# Fitting a minibinder to a strand and helix of YggL

An exposed β-strand offers backbone hydrogen bonds, while a helix bearing both aromatic and acidic side chains offers nonpolar surface mixed with charge. The site considered here, on the Vibrio 50S ribosome-binding protein YggL, has both, so a binder must reconcile different kinds of chemistry within one interface.

Target sequence: MKNQKSKRVRKKLFLDEFAKFGVQVKFQFDYEDAQDSELFFDDFFTFLGDQDLTFYGGHSKNDFSAVVLSQGRYTSITDKERTEIENWLNTHKLCSDVVVSEVVDLKNII

Starting minibinder, 64 residues: MKKEYRLEFIFEPIYDKNGKKVYELFGKIVNDEEYFIILYREDIKEVSKVMKKLLQLFKELLNQ

Folding the sequences together gives this model.
């Protein structure tokens, strides 16, 4: 008999029936002007907040890479939300070379 | 010298005990030091100001 992790552990680790889906995002970001950067993050965080999206991001120099997830523990990003994220980033002048992945299982991202 | 800095952050809308949506920014600059800012705010502008400060610090560190 093979040991299966408990339901509580599977929930905590987003495994099996508790899998959570998100998207990977990469783009170039021009943060040279501090006021333009502040305005960008005002707009970006407003967009994410209105959509109930979490952004786990980081960058070196001008390269941003991130994972975007739905806020709810048992809620996954939809294909519609993926498209809205991509469109949003492509309309902002400080972002370039935008790549948004297909919706994928979080365990394959991290 | 080959030190690379990475700015990492988490932006998260969360719901408090009354169901009110608030915004949290959690950030660090990664190298040999960790530097955390945790904000619990209702106002996007406050979170954006902190993000601006993190980016300015990160830019200063990259120019060393």
């Amino acid at each position: 008999m093979k040991n299966q992790k408990s339901k509580r552990v599977r929930k905590k680790l987003f495994l099996d029936e508790f899998a959570k889906f998100g998207v990977q995002v990469k783009f170039q970001f021009d943060y040279e002007d501090a006021q333009d950067s502040e305005l960008f993050f005002d707009d970006f965080f407003t967009f994410l907040g209105d959509q109930d999206l979490t952004f786990y991001g980081g960058h070196s120099k001008n390269d941003f890479s991130a994972v975007v997830l739905s806020q709810g523990r048992y809620t996954s990003i939809t294909d519609k939300e993926r498209t809205e994220i991509e469109n949003w980033l492509n309309t902002h002048k400080l972002c370039s070379d935008v790549v948004v992945s297909e919706v994928v299982d979080l365990k394959n991202i991290i | 010298m080959k030190k690379e800095y990475r700015l990492e952050f988490i932006f998260e809308p969360i719901y408090d005990k009354n169901g009110k949506k608030v915004y949290e920014l959690f950030g660090k600059i990664v190298n040999d030091e960790e530097y955390f800012i945790i904000l619990y705010r209702e106002d996007i502008k406050e979170v954006s100001k902190v993000m601006k400060k993190l980016l300015q610090l990160f830019k200063e560190l990259l120019n060393q």

None of these binders has been made or assayed; all structures and binding effects are computed.

The binder's first strand pairs with the target strand running through F55, G57 and H59, and its helix lies against the target helix carrying E38, F41, D42 and F45. Each step makes a substitution in the best design so far, called the parent.

## Step 1: Q56E

Binder Q56, on the helix, only grazes target A34. With Q56E, predicted binding holds about level. The glutamate rests against A34, while binder S48 loses a hydrogen bond to the backbone of target F41. Alanine offers the new charge no partner, and the parent stays.

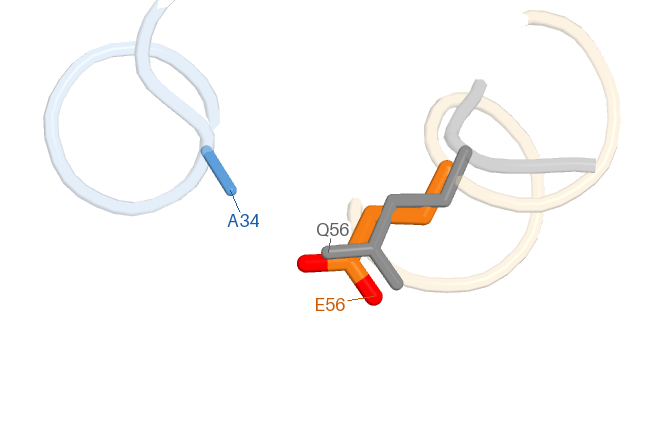
Q56E beside target A34, with the old side chain gray, the new one orange and target residues blue. Here and below, any dashes link polar atoms that lie close in one sampled model; some don't hold up in repeat predictions, and the text doesn't count them.

## Step 2: F11Q

Binder F11, on the first strand, contacts target F45 and L48 and shares a backbone hydrogen bond with target F55. The binder bearing F11Q is predicted to bind far worse than the parent and is discarded. No reliable pose emerges, so its contacts are unknown. A polar amide is probably a poor replacement for a ring among hydrophobic neighbors.

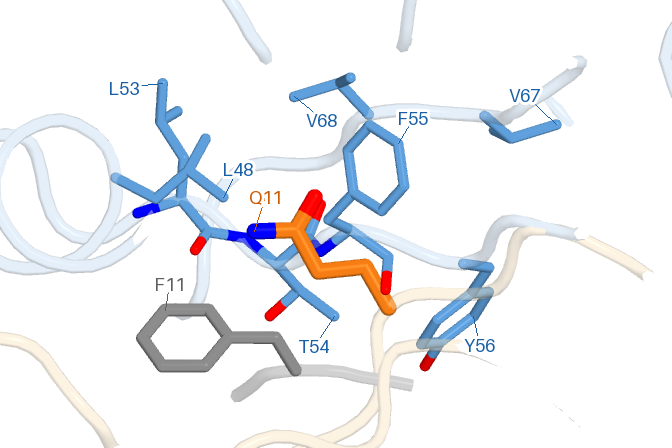
F11Q overlaid on the parent's pose, near target L48, L53, F55 and Y56.

## Step 3: K59R

Late in the helix, binder K59 lies against target Y31 and hydrogen-bonds to the backbone of target E32. K59R gives a predicted gain in affinity and becomes the parent. Arginine still touches Y31 and now bonds to that residue's backbone. Its flat guanidinium group, rich in hydrogen-bond donors, may fit this loop better than lysine's amine.

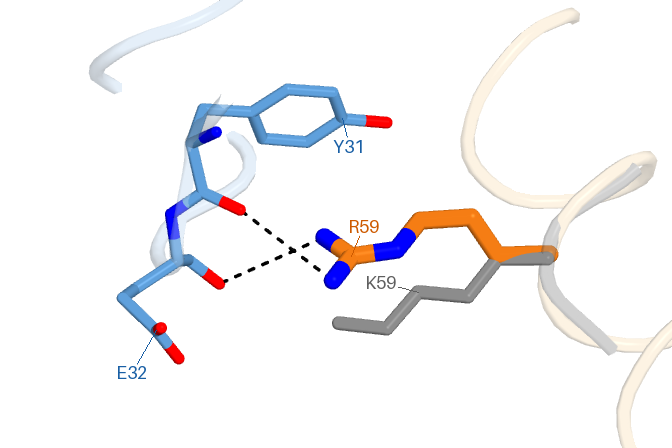
K59R beside target Y31 and E32.

## Step 4: K49H

Binder K49, on the helix, barely reaches target E38. Under K49H, computed binding is essentially unchanged. Histidine both touches E38 and hydrogen-bonds to it, but an exposed polar contact competes with water and may be worth little. The parent keeps lysine.

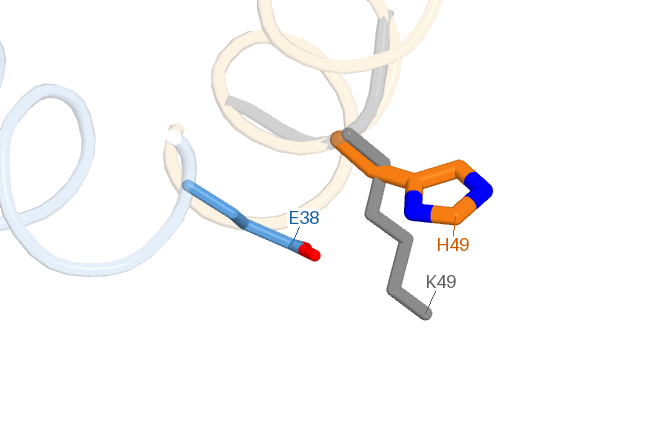
K49H beside target E38.

## Step 5: F11V

F11V puts a small, branched hydrophobe in place of the binder ring that touches target F45 and L48. The variant is expected to bind less well than the parent and is dropped. Valine keeps the F45 contact and the backbone bond to target F55 but loses L48. Nearby contacts shift, with binder P13 reaching target G49 and binder V47 leaving F45. Since the loss is milder than with glutamine, both greasiness and size appear to matter.

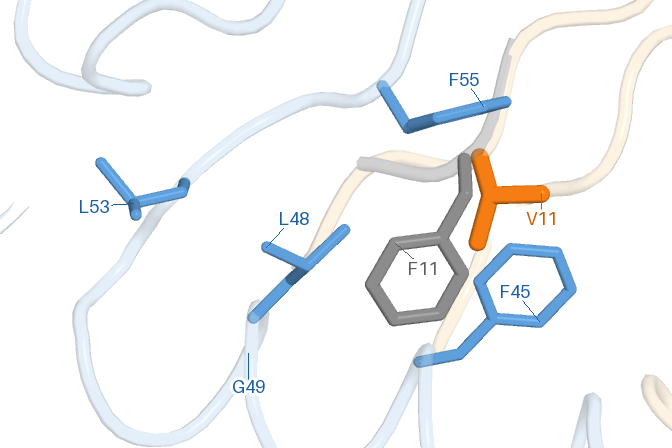
F11V among target F45, L48, G49, L53 and F55.

## Step 6: Y15T

Binder Y15, on the first strand, hydrogen-bonds to target D52 and leans on both D52 and target Q71. Y15T brings no clear change in predicted affinity, so the parent stands. Threonine makes no lasting target contact, while binder L25 gains one with target F45. The tyrosine's interactions seem dispensable, or else are offset.

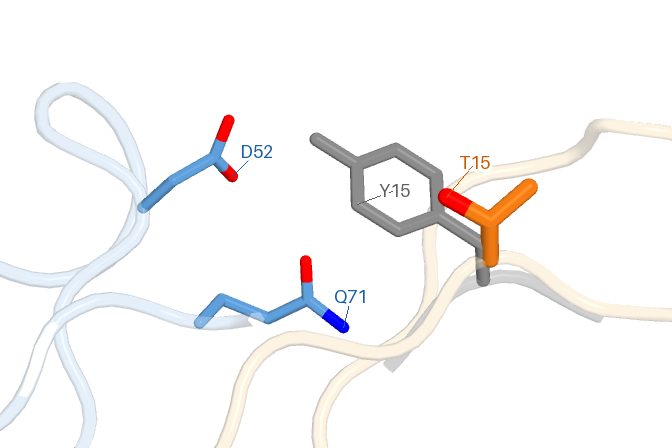
Y15T near target D52 and Q71.

## Step 7: L7E

Binder L7 meets target H59 through both side-chain packing and a backbone hydrogen bond between the strands. With L7E, modelled binding worsens, and leucine is retained. Glutamate keeps both interactions and adds a hydrogen bond to H59, and binder R6 now touches target G58 and H59. These contacts do not explain the loss, though partly burying a carboxylate may be costly.

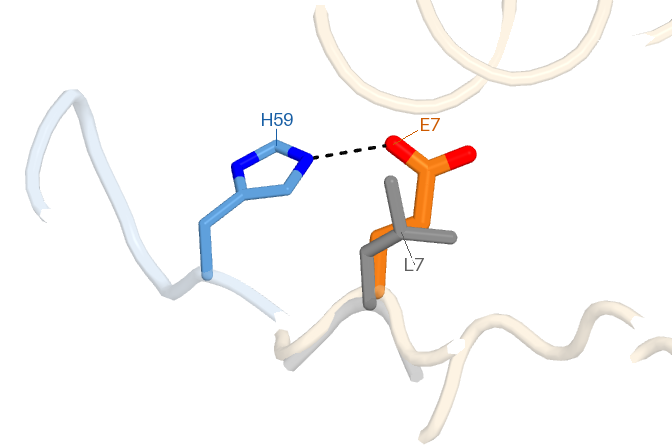
L7E beside target H59.

## Step 8: M51L

From the helix, binder M51 presses on target F41 and F45. The M51L binder is predicted to hold the target less tightly and is set aside. Leucine touches the same rings, and binder S48 gains a hydrogen bond to target D42, so no missing contact accounts for the result. Flexible, unbranched methionine may simply follow the aromatic surface better.

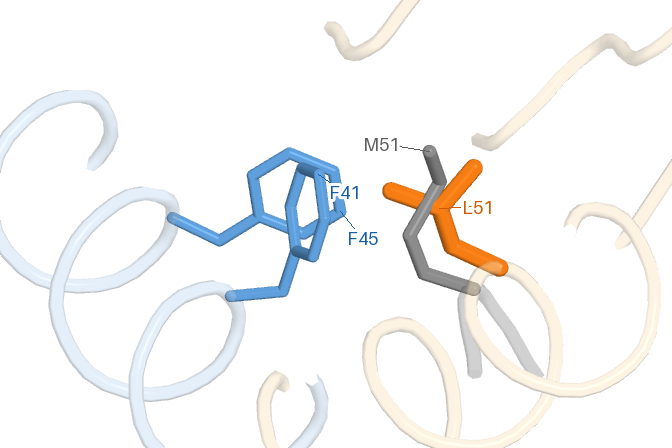
M51L against target F41 and F45.

## Step 9: P13D

Binder P13, on the first strand, sits against target D52, L53 and Q71. P13D causes a large loss in predicted affinity and is rejected. Aspartate still touches D52 and Q71 but loses L53, and binder Y15 no longer packs against D52 or Q71. The new carboxylate lies close to that of D52, so repulsion is a likely cause, perhaps compounded by losing proline's rigidity.

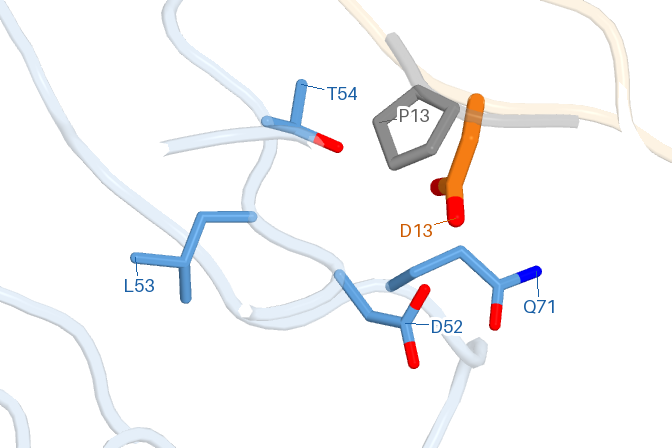
P13D among target D52, L53, T54 and Q71.

## Step 10: R59I

Binder R59 rests on target Y31 and hydrogen-bonds to its backbone. With R59I, computed binding weakens, so arginine stays. Isoleucine keeps the packing, but its side chain cannot donate a hydrogen bond. Lysine and arginine both bond to this loop's backbone, suggesting that a long donor is useful here.

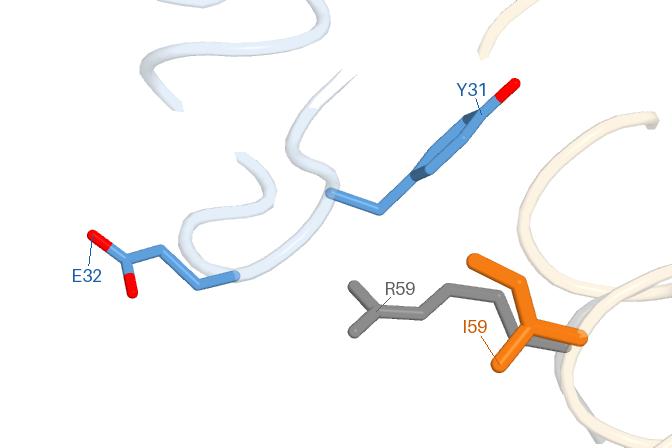
R59I beside target Y31 and E32.

## Step 11: L7V

L7V shortens the binder side chain lying on target H59. This binder is expected to bind more weakly than the parent and is not kept. Valine preserves the packing and the backbone bond, and binder R6 gains contacts with target H59 and S60. Again the contacts leave the loss unexplained. With glutamate also unfavorable, leucine's combination of reach and nonpolar character may be what matters.

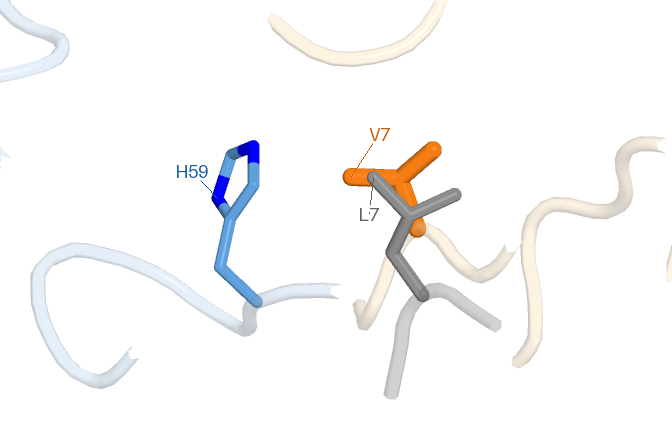
L7V beside target H59.

## Step 12: F9P

Binder F9, within the paired strand, shares a backbone hydrogen bond with target G57 and in the starting design touches target F45, F55, G57 and F64. F9P produces a steep fall in predicted affinity and is discarded. The variant cannot be placed on the target with confidence. Proline lacks a backbone NH and distorts β-strands, so it probably disrupts the pairing.

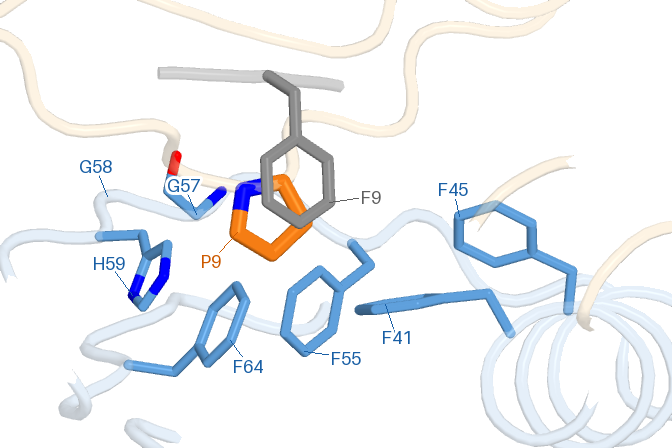
F9P overlaid on the parent's pose, near target F45, F55, G57 and F64.

## Step 13: V47I

Binder V47, on the helix, touches target F45. With V47I, predicted binding improves, and the variant becomes the parent. Isoleucine keeps that contact, and farther along the helix binder L55 now reaches target Y31. The extra carbon may fill space beside F45, and isoleucine also suits a helix somewhat better than valine.

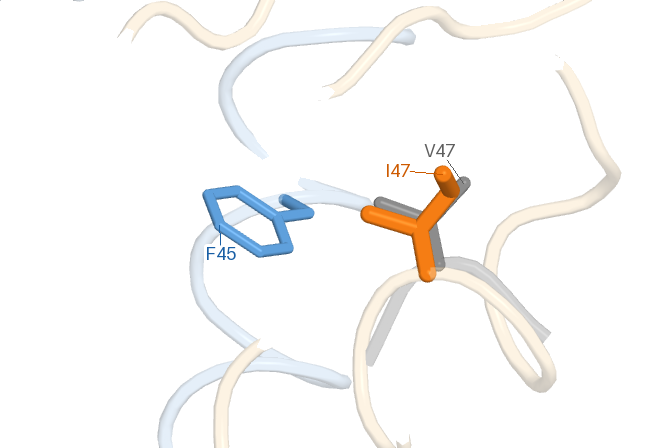
V47I against target F45.

## Step 14: K49R

In the current parent, binder K49 lies against target E38. The K49R binder is predicted to bind about as well, and lysine remains. Arginine makes the same contact with the same charge. Together with the histidine result, this suggests a position tolerant of different polar side chains.

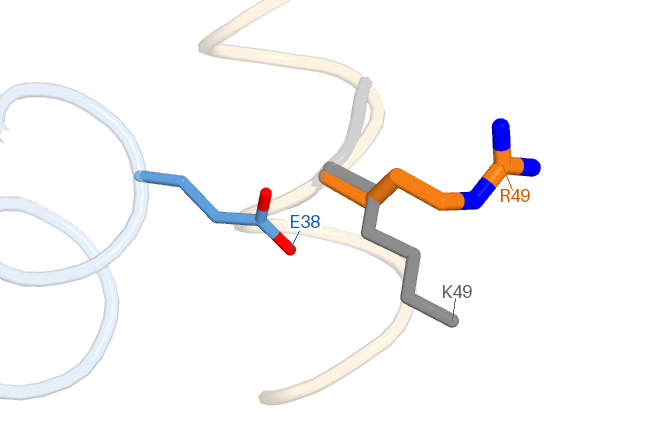
K49R beside target E38.

## Step 15: F9V

F9V replaces the binder ring that now contacts target F55, G57 and F64, at a position whose backbone bonds to G57. The result is a computed gain in affinity, and F9V is carried forward. Valine keeps the backbone bond but gives up the ring's packing. Binder L25 gains target F45, and binder S48 gains target F41 while losing a bond to the backbone of target D42.

Valine favors β-strands, and its smaller size may let neighbors settle closer. Read alongside F9P, this suggests that strand pairing matters more here than the ring does.

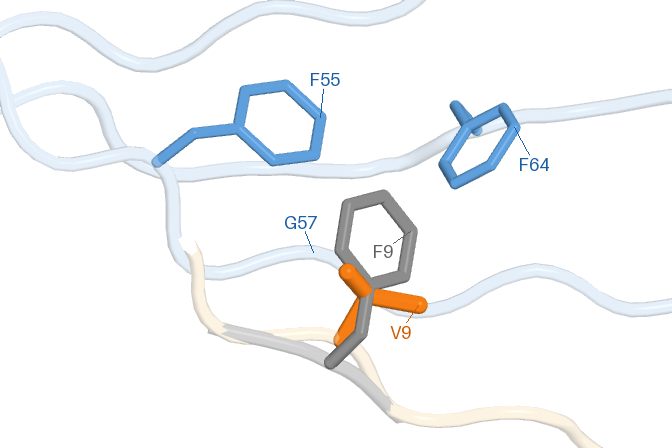
F9V near target F55, G57 and F64.

## Step 16: E12R

Binder E12, on the first strand, lies against target T54. With E12R, modelled binding holds, and the parent is unchanged. Arginine touches T54 just as glutamate does. Since threonine is neutral, the sign of the charge probably counts for little.

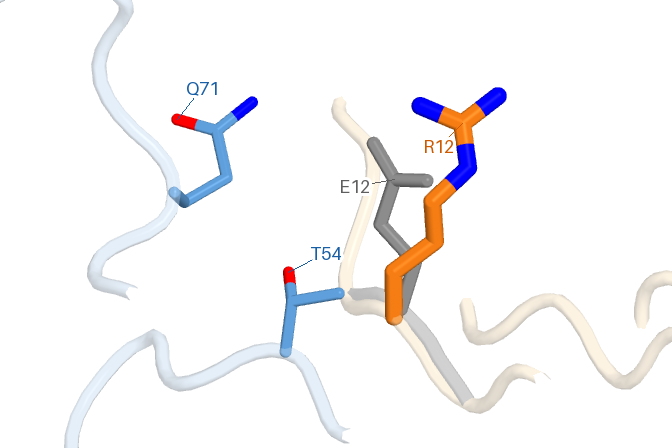
E12R near target T54 and Q71.

## Step 17: L55I

Binder L55, on the helix, contacts target Y31 and F41. The binder bearing L55I is predicted to bind far worse than the parent, so leucine stays. Isoleucine touches both rings, but binder Q56 loses target A34 and binder R59 loses a hydrogen bond to Y31. Branching nearer the backbone may shift this end of the helix enough to disturb its neighbors.

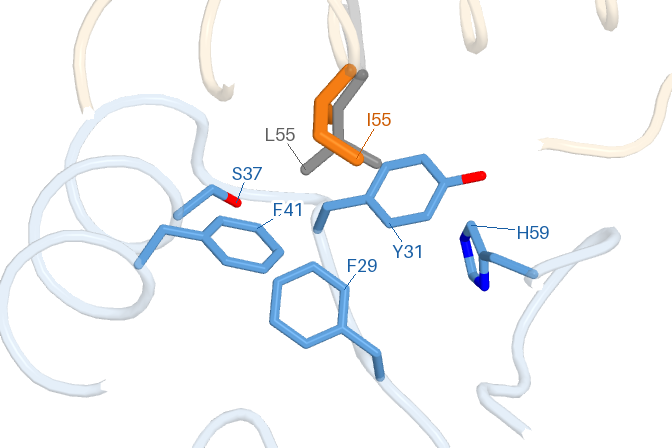
L55I among target F29, Y31, S37, F41 and H59.

## The resulting design

The best design carries K59R+V47I+F9V. It is predicted to bind far better than the starting binder, with a confidently modelled interface.

Final sequence: MKKEYRLEVIFEPIYDKNGKKVYELFGKIVNDEEYFIILYREDIKEISKVMKKLLQLFRELLNQ

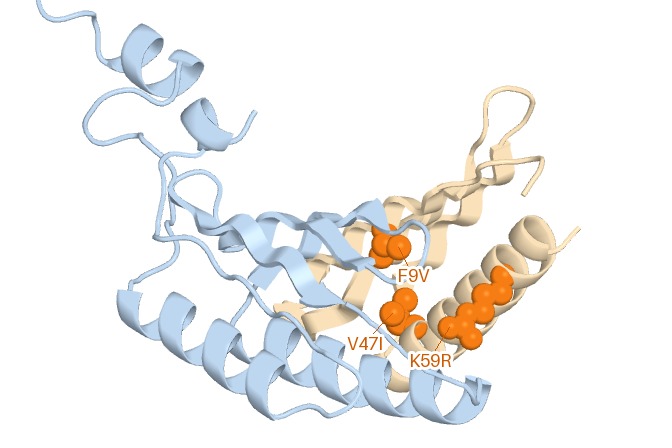
The final complex, with the target pale blue, the binder pale orange and the substituted side chains as orange spheres.

## What the target wants

The predictions favor an unbroken strand in which binder positions 7, 9 and 11 pair with target H59, G57 and F55. Among the residues tried, position 7 prefers leucine, position 9 compact valine, and position 11 a large aromatic ring that reaches target F45 and L48. Proline suits binder position 13, beside target D52 and L53.

On the helix, they favor closely fitted hydrophobes: binder I47 on target F45, M51 across target F41 and F45, and L55 against target Y31 and F41. Binder R59 adds hydrogen bonding to Y31. The salt bridges from binder K21 to target D52 and binder K52 to target E38 are present at both start and finish but are untested. Binder positions 12, 15, 49 and 56 tolerate the changes tried.

The predictions disfavor proline at binder position 9, a small or polar residue at 11, an acid at 13 and loss of the donor at 59. They also warn against treating similar hydrophobes as interchangeable, since L7V, M51L and L55I each keep their own target contacts yet lower the computed affinity.